# Mutations in a minibinder designed against a group II intron maturase-specific domain

The target was a group II intron maturase-specific domain-containing protein from Burkholderiaceae.

Target sequence: MPDGYKKRLRSYDFLGQNIRRYGKKLLIEPARKNVQSFLKKARDIIRRLWSAPQHRLIDALNPVIAGWAMYHRHVVAQETLSYVDSHIWYAIWQWAKRRHPKKRPDWVRRRYFHQIGVRRWVFGVATDEVDNSGHPLLQTLRTAASVTIERHPKVQSDANPYDREWYTYFAQRAAIRSRVSRARRKGNGRS

Starting binder sequence: MEEELEETKRLVREAREEFKELFREHFEEQMELVKELGLSRSVEREIERRLRKQYRKTMKEIRKTFKELLEDVEEPFRELEERERR

Here is the predicted structure of the unmutated complex.
Amino acid sequence: MPDGYKKRLRSYDFLGQNIRRYGKKLLIEPARKNVQSFLKKARDIIRRLWSAPQHRLIDALNPVIAGWAMYHRHVVAQETLSYVDSHIWYAIWQWAKRRHPKKRPDWVRRRYFHQIGVRRWVFGVATDEVDNSGHPLLQTLRTAASVTIERHPKVQSDANPYDREWYTYFAQRAAIRSRVSRARRKGNGRS
Amino acid sequence: MEEELEETKRLVREAREEFKELFREHFEEQMELVKELGLSRSVEREIERRLRKQYRKTMKEIRKTFKELLEDVEEPFRELEERERR
């Protein structure tokens, strides 16, 4: 590819801007030291709050995760996002397990994690509020990936990453998939 | 217990698949978006090539990370077995 071709990708319209941002993210990574410092900060919060209720842990972590992800959203590679999100998930899993040493792992999972649509490991706690369908809204832990990825498709349509419509959208997709699965089982009389 | 170790490993592997599915969905959304931009075919192919390369790197990173996490899950069990043998 000639260099002029690469420079042209930066000047495309709204959709081209999203592609240009993805191209930059694929070419630029945060320093490894910065990534490790961010993970240490998240782990320190999790350790300090080992006895706190789940909502307090989410309240403490979400600003740190969202802040780091927003600051780096144009330069962070997807493999870096998957790395940090996986390690935060593991630290959260250890936090949950440590609180219930005599409970089976699956009980611990069901206690602190939820299935929302195709996502089976959403760390979250029910709130007093309900969505448009009457289901409880969850206060959930953000992933770094969700902050950066939501920014690309929805930012230019006035989407807010913290918008309850995103939450409701995922809950509605989960309900639709559950209804399809139940209908198939009722038709069979099995499973 | 060995039963709880195996249950934990199964759950960790499930989380691995969850992360693979999440980033696969994002890759597929990116690929679909590229096709809708009306770019020349050569520009489109180059962007798609870069996205596929990024996707492969992401899958390798997830596999590597979860291999390490599974090893961490096993470590206390191996230490207990070694003490019982000694």
């Amino acid at each position: 590819m000639p260099d002029g071709y690469k420079k042209r990708l930066r000047s495309y319209d709204f959709l081209g801007q999203n592609i240009r941002r993805y191209g930059k993210k694929l070419l630029i990574e945060p320093a490894r030291k910065n990534v490790q410092s961010f993970l240490k900060k998240a782990r320190d919060i999790i350790r300090r709050l080992w006895s706190a209720p789940q909502h307090r842990l989410i309240d403490a972590l979400n600003p740190v995760i969202a802040g780091w992800a927003m600051y780096h959203r144009h330069v962070v590679a997807q493999e870096t996002l998957s790395y940090v999100d996986s390690h935060i998930w593991y630290a959260i899993w250890q936090w949950a397990k440590r609180r219930h040493p005599k409970k089976r792992p699956d009980w611990v999972r069901r206690r602190y994690f939820h299935q929302i649509g195709v996502r089976r490991w959403v760390f979250g706690v029910a709130t007093d509020e309900v969505d448009n369908s009457g289901h409880p809204l969850l206060q959930t832990l953000r992933t770094a990936a969700s902050v950066t990825i939501e920014r690309h498709p929805k930012v230019q349509s006035d989407a807010n990453p913290y918008d309850r419509e995103w939450y409701t959208y995922f809950a509605q997709r989960a309900a639709i998939r559950s209804r399809v699965s139940r209908a198939r089982r009722k038709g069979n009389g099995r499973s | 217990m060995e039963e709880e170790l195996e249950e934990t490993k199964r759950l960790v592997r499930e989380a691995r698949e969850e992360f693979k599915e999440l980033f696969r969905e994002h890759f597929e959304e990116q690929m679909e978006l590229v096709k809708e931009l009306g770019l020349s075919r050569s520009v489109e192919r180059e962007i798609e090539r870069r996205l596929r390369k990024q996707y492969r790197k992401t899958m390798k990173e997830i596999r590597k990370t979860f291999k390490e996490l599974l090893e961490d899950v096993e470590e206390p069990f191996r230490e207990l077995e070694e003490r019982e043998r000694r």

All structures, and all judgments of whether a mutation strengthened, weakened or maintained binding, came from computation rather than measurement.

## Binder helix 1 and the target's loops

The first candidate combined Glu7Pro, Ala15Gly and Gln54Pro, and the modelled interface deteriorated sharply. In the starting design, Glu7 formed a salt bridge with target Arg104 and hydrogen-bonded to the backbone of target Asp106. Ala15 lay against target Trp89 and Trp121, and Gln54 against target Gln78. The candidate could not be placed reliably. Proline and glycine both destabilize helices, so the fold may have suffered along with these contacts.

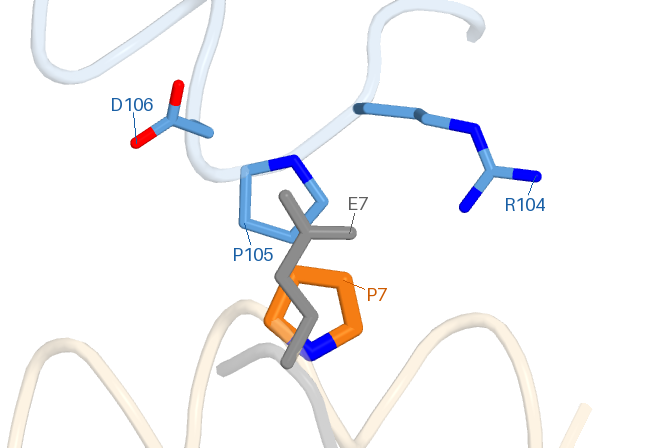
Glu7Pro overlaid on the earlier pose beside target Arg104, Pro105 and Asp106, with the old side chain gray, the new one orange and target residues blue. These views use one predicted model apiece and draw its polar contacts as dashes; the description keeps to bonds found in a majority of the models.

Ala15Ile with Glu18Lys also caused a large deterioration. Glu18 had made a salt bridge and a backbone hydrogen bond with target Arg120, where lysine would bring a like charge. Isoleucine may also have crowded the space that Ala15 filled beside the target's two tryptophans. No dependable pose emerged to distinguish these explanations.

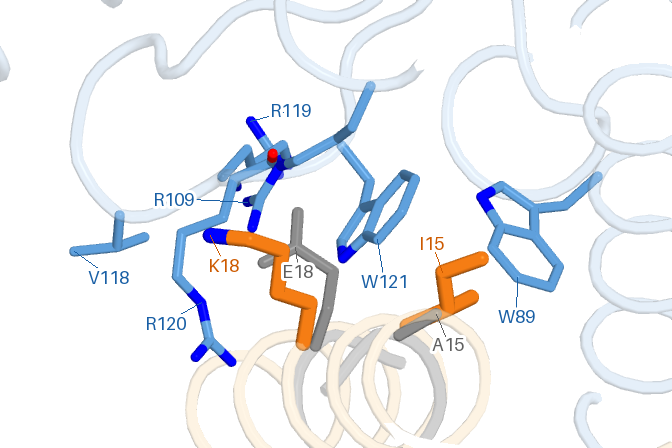
Glu18Lys and Ala15Ile overlaid on the earlier pose, with target Trp89, Arg120 and Trp121.

Glu18Ala alone made the modelled interface deteriorate severely. Alanine could supply neither polar bond to target Arg120 and had little reach toward target Arg119 and Trp121, which the glutamate also touched. The binder's placement became uncertain, suggesting that the carboxylate helped anchor helix 1 to this loop.

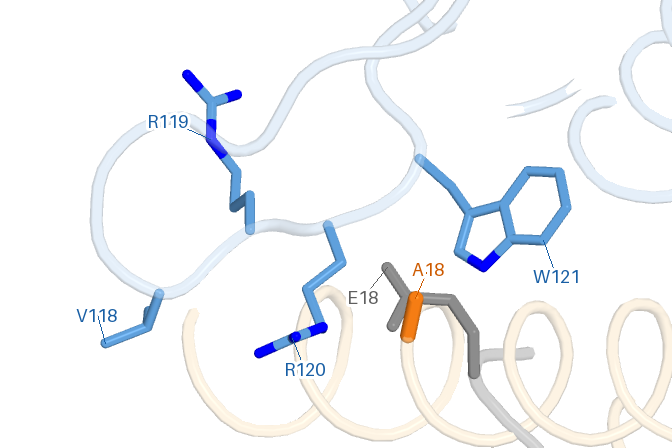
Glu18Ala beside target Arg119, Arg120 and Trp121.

## Positions along both binder helices

With Glu36Met and Glu61Tyr, the modelled interface deteriorated. Glu36 had no persistent partner, whereas Glu61, on helix 2, rested against target Glu79 and Tyr83. A rigid ring may have fitted there less well than a flexible chain, but the pose was unresolved and neither mutation was tested alone.

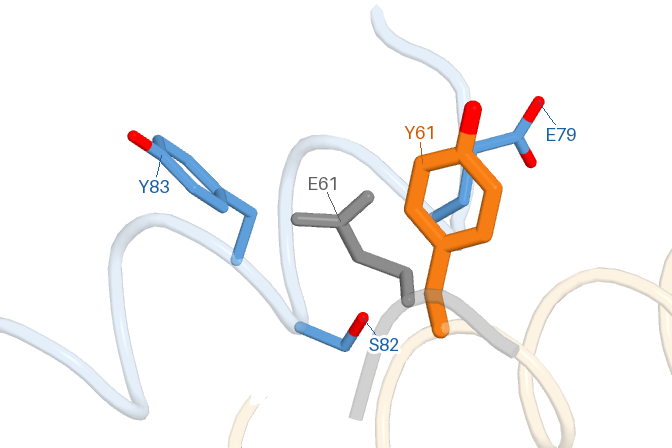
Glu61Tyr near target Glu79, Ser82 and Tyr83.

Deterioration likewise followed Leu11Gln, Glu14Asp and Leu37Met. Leu11 had nestled among target Trp93, Pro105 and Trp121, a hydrophobic patch poorly suited to an amide. Glu14 had formed salt bridges with target Arg109 and Arg120, which a shorter acid might struggle to reach. Leu37 had no regular contact. Without a reliable pose, these explanations remained tentative.

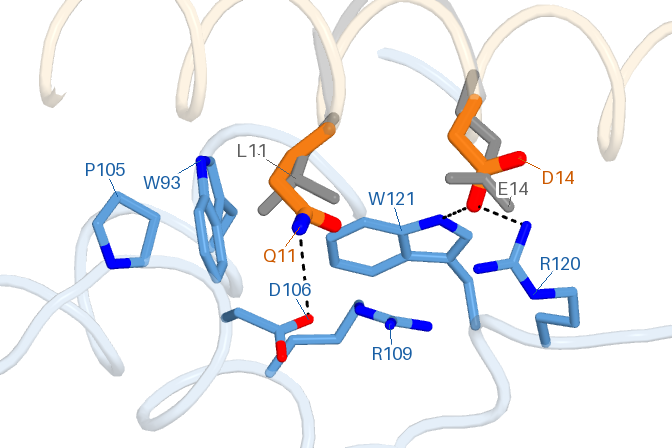
Leu11Gln and Glu14Asp with target Trp93, Pro105, Arg109, Arg120 and Trp121.

The candidate carrying Phe19Ser and Leu37Tyr saw its modelled interface deteriorate. Phe19 had covered target Asp85, Ser86 and Trp89, a surface that serine would largely leave bare, while Leu37 lay outside the stable contacts. No convincing complex was obtained, and the effect could not be assigned to either position.

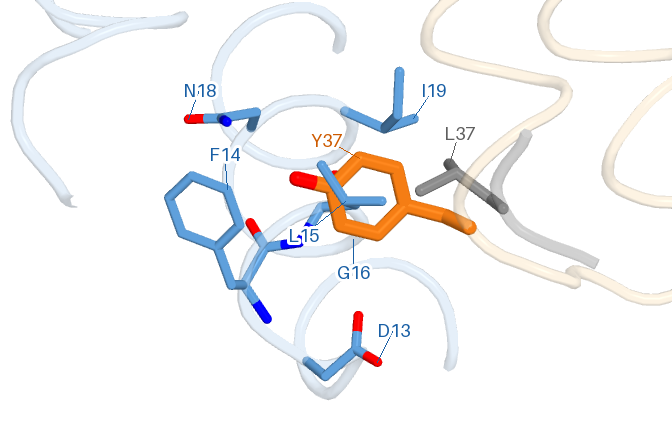
Leu37Tyr overlaid on the earlier pose, near target Asp13, Phe14 and Leu15.

A single mutation, Gln54Phe, brought a steep deterioration. The glutamine had leaned on target Gln78, and its replacement left no well-defined pose. A bulky nonpolar ring was probably a poor match for this polar neighbor, although that modest contact did not explain the size of the effect.

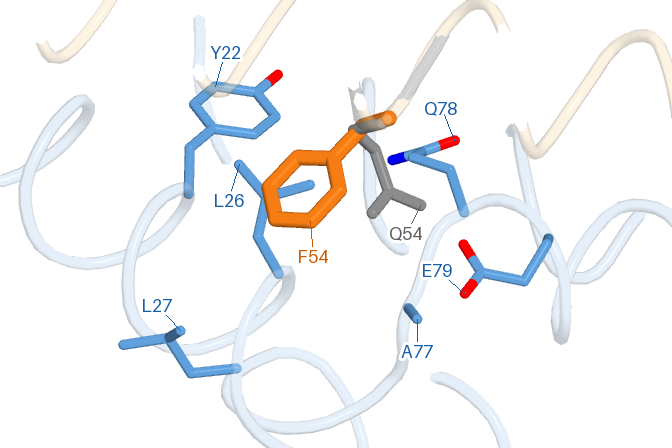
Gln54Phe overlaid on the earlier pose, near target Ala77, Gln78 and Glu79.

## The middle of binder helix 1

Glu18Asp, Leu22Ile and Glu36Arg together improved the modelled interface and replaced the starting design as the baseline. Asp18 kept the salt bridge and backbone hydrogen bond to target Arg120, Ile22 stayed against target Arg119, and Arg36 found no lasting partner. The binder shifted, gaining hydrogen bonds from His26 to target Gln78 and from Asp72 to target Tyr90. The shorter acid thus served at position 18, although the benefit could not be traced to any one mutation.

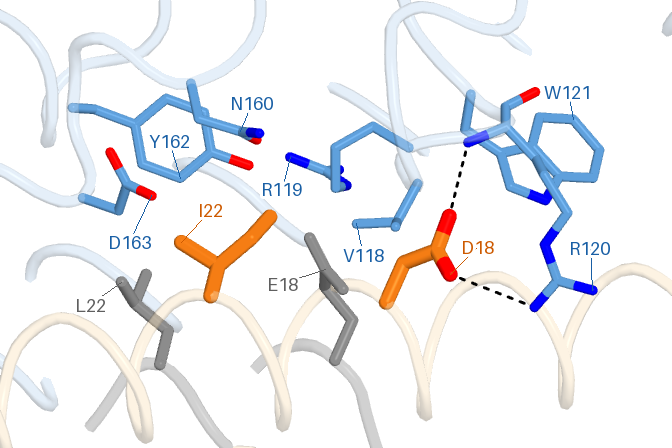
Glu18Asp and Leu22Ile beside target Arg119, Arg120 and Trp121.

When Phe23Asn was paired with Thr65Asn, the modelled interface deteriorated greatly. Phe23 had occupied a site lined by target Gln78, Leu81, Ser82 and Ala145, and Thr65 had touched target His87. The candidate lacked a credible pose. Losing the ring from a partly hydrophobic site was a plausible cause, though asparagine's low helix propensity could have mattered at either position.

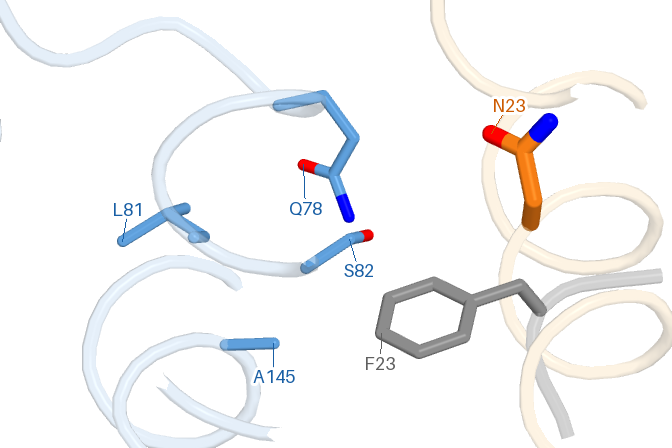
Phe23Asn with target Gln78, Leu81, Ser82 and Ala145.

His26Arg led to a deterioration. Like the histidine, Arg26 hydrogen-bonded to target Gln78, and it added bonds to target Thr148 and the backbone of target Ala145. The pose moved, bringing Glu7 against target Arg104. These contacts did not account for the result; one possibility was that the long, charged side chain cost more to immobilize and desolvate than its bonds returned.

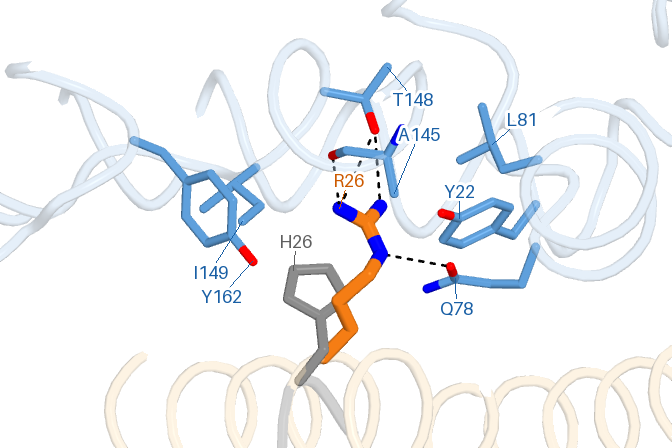
His26Arg with target Gln78, Ala145 and Thr148.

The modelled interface deteriorated drastically with Asp18Val. Valine resembles aspartate in size but could make neither the salt bridge nor the backbone hydrogen bond with target Arg120, and the binder no longer adopted a reliable position. As with alanine, the result pointed to a need for the carboxylate.

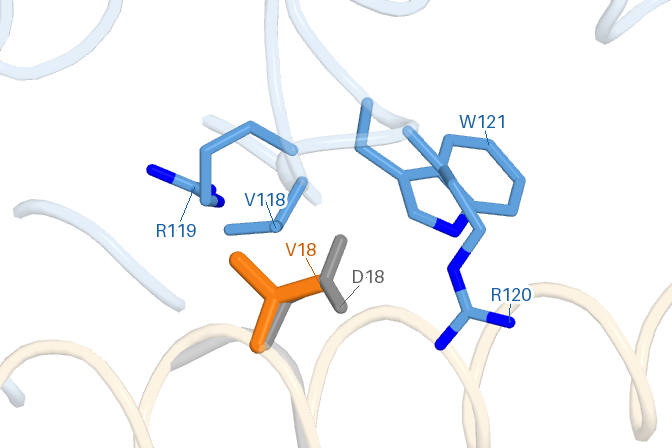
Asp18Val overlaid on the earlier pose, beside target Arg119, Arg120 and Trp121.

## The target's Gln78–Trp93 helix and the binder's periphery

Leu69Phe improved the modelled interface greatly and was carried into the baseline. The leucine, late in helix 2, had reached only target Tyr90. After a shift in pose, the phenylalanine contacted target Ser86, His87 and Trp89 as well. As the only mutation, it could be credited with the gain, probably because its broad ring filled an aromatic-rich site that leucine had only partly occupied.

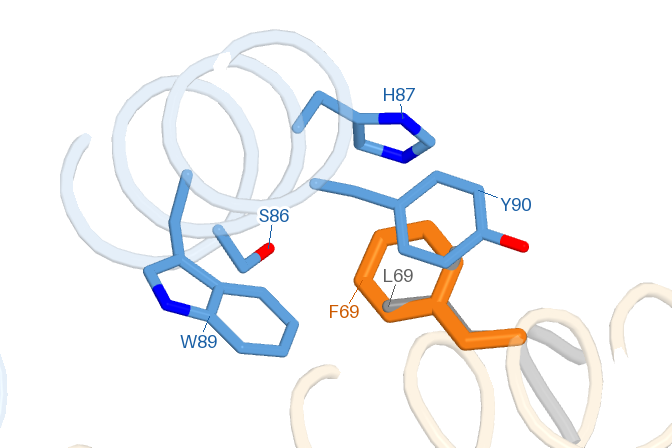
Leu69Phe among target Ser86, His87, Trp89 and Tyr90.

A large deterioration accompanied Val12Ala, Glu32Asp and Leu37Phe. Val12 had only grazed target Trp89 and Trp93, and neither Glu32 nor Leu37 had held a consistent contact. The candidate could not be positioned with confidence, and the old contacts offered little explanation.

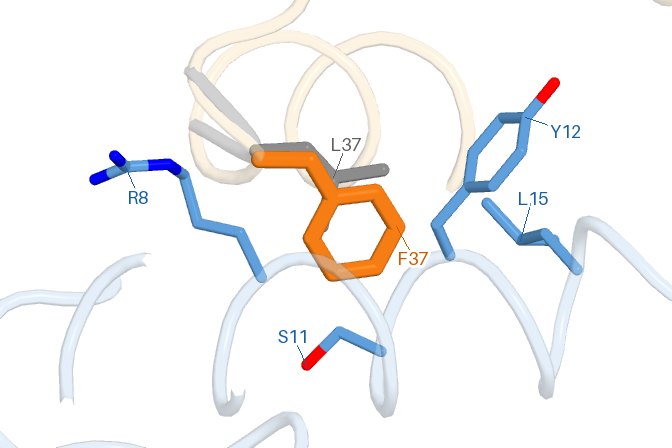
Leu37Phe overlaid on the earlier pose, near target Arg8, Ser11, Tyr12 and Leu15.

For Phe27Thr, Leu37Tyr and Asp72Phe, the modelled interface deteriorated heavily. Asp72 had hydrogen-bonded to target Tyr90, which a phenylalanine side chain cannot do. Phe27 had merely brushed target Gln78, and Leu37 still lacked a stable partner. No trustworthy pose remained. Every candidate with an aromatic residue at position 37 had fared poorly, but always alongside other mutations.

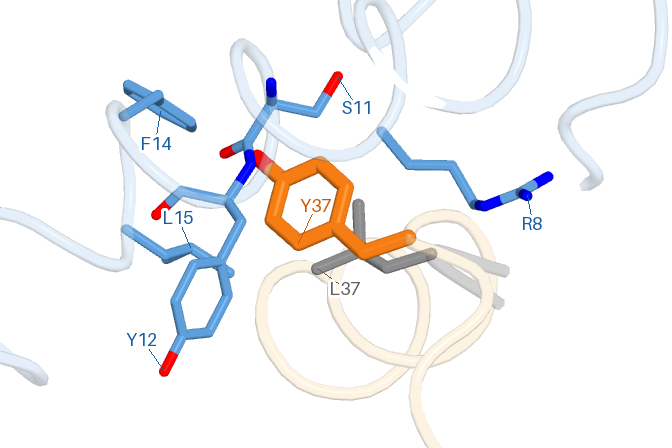
Leu37Tyr overlaid on the earlier pose, near target Arg8, Tyr12, Phe14 and Leu15.

Combining Phe19Lys with Lys57Arg improved the modelled interface, and both entered the baseline. Lys19 gave up the ring's contact with target Trp89 and only skimmed target Asp85 and Ser86, so an aromatic residue was dispensable there in this background. Arg57 formed a salt bridge with target Glu79, which the lysine had only touched.

As the binder resettled, Asp18 met target Trp121, Leu37 reached target Tyr169 and Val43 reached target Tyr162. Asp18 lost its salt bridge to target Arg120, and Thr58 its hydrogen bond to the backbone of target Glu79. The new charge pair and wider footprint may have outweighed these losses, but the two mutations were not separated.

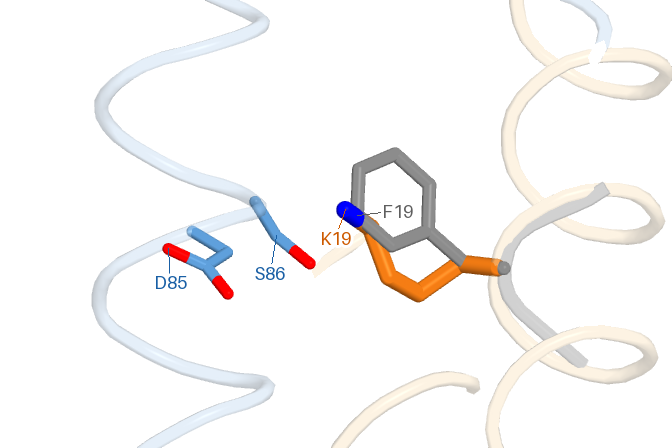
Phe19Lys near target Asp85 and Ser86, with the old binder overlaid on the new pose.

## The later turns of binder helix 1

Leu33Lys left the modelled interface essentially unchanged, and the baseline was kept. Leu33 had rested on target Tyr169 and Arg173, whereas the lysine formed a salt bridge with target Asp163. In the altered pose, Gln30 hydrogen-bonded to target Gln78, Leu37 moved from target Tyr169 to Tyr167, and Glu14 and Val43 lost their packing on target Arg120 and Tyr162, respectively. Gains and losses apparently balanced.

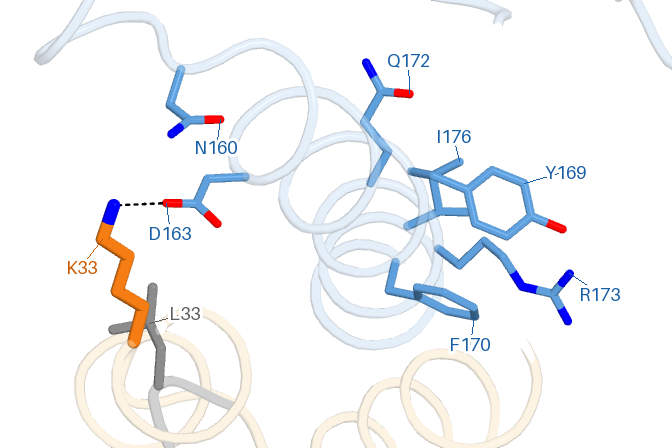
Leu33Lys with target Asp163, Tyr169 and Arg173.

Phe23Tyr with His26Phe made the modelled interface deteriorate. Tyr23 hydrogen-bonded to the backbone of target Ser82 and stayed near target Gln78, but lost the phenylalanine's contacts with target Leu81, Ala145 and Ile149. Its hydroxyl may have kept the ring out of this hydrophobic recess. Phe26 touched target Ile149 as histidine had, while Asp72 and Val73 disengaged from target Tyr90.

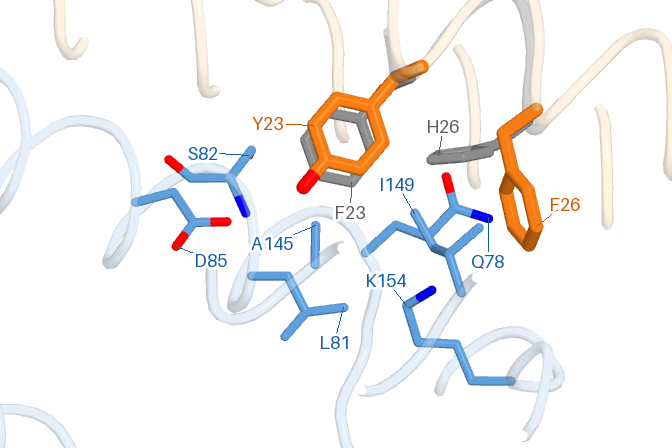
Phe23Tyr and His26Phe with target Gln78, Leu81, Ser82, Ala145 and Ile149.

On its own, His26Phe produced a severe deterioration. The new ring kept the contact with target Ile149 and added one with target Gln78, to which Gln30 also hydrogen-bonded. However, the binder moved, parting Val12 from target Trp89, Leu37 from target Tyr169 and Val43 from target Tyr162. Like arginine, phenylalanine is larger than histidine and may have disturbed the overall fit. The loss exceeded that of the double mutant, so Phe23Tyr could not be blamed for the earlier result.

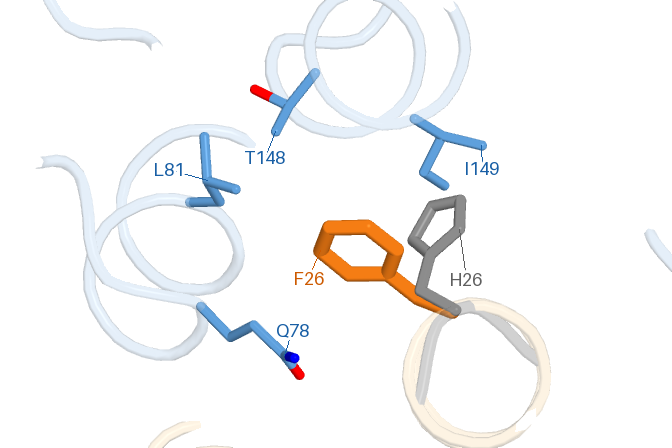
His26Phe near target Gln78 and Ile149, with the old binder overlaid on the new pose.

## The resulting interface

The best design carried Glu18Asp, Phe19Lys, Leu22Ile, Glu36Arg, Lys57Arg and Leu69Phe. Its interface was confidently modelled and greatly improved over the start.

Final binder sequence: MEEELEETKRLVREAREDKKEIFREHFEEQMELVKRLGLSRSVEREIERRLRKQYRRTMKEIRKTFKEFLEDVEEPFRELEERERR

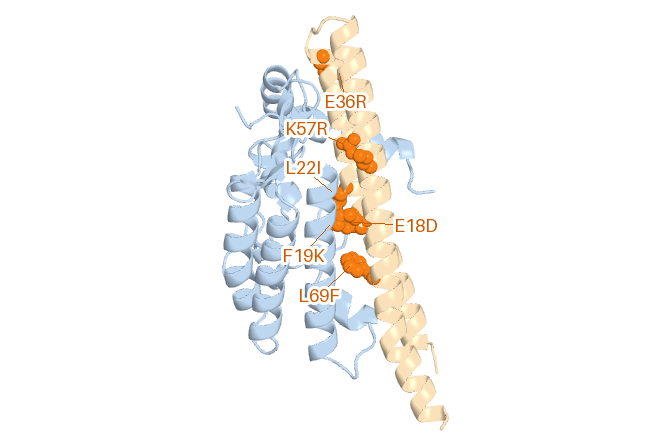
The final complex, with the target pale blue, the binder pale orange and side chains that differ from the start as orange spheres.

The predictions favored acidic side chains along binder helix 1: Glu7 facing target Arg104, Glu14 facing target Arg109 and Arg120, and especially a carboxylate at position 18, whose hydrogen bond to the backbone of target Arg120 persisted even when its salt bridge did not. Among these, Leu11 and the small Ala15 supplied nonpolar surface for target Trp89, Trp93 and Trp121. Phe23 suited the recess at target Leu81, Ala145 and Ile149, with a compact histidine beside it at position 26. Of these positions, only 18 and 26 were tested in isolation.

On helix 2, the clearest predicted gain came from phenylalanine at position 69, against target Ser86, His87, Trp89 and Tyr90. The favored design also had Gln54 beside target Gln78, Arg57 paired with target Glu79 and Asp72 bonded to target Tyr90. Position 33 accepted either leucine or lysine.

The predictions disfavored nonpolar residues at position 18, larger residues at 26 and phenylalanine at 54. Less directly, they argued against proline or glycine within the helices, polar replacements at 11 and 23, and aromatic residues at 37. Extra local contacts were no assurance of stronger predicted binding when the rest of the binder moved to accommodate them.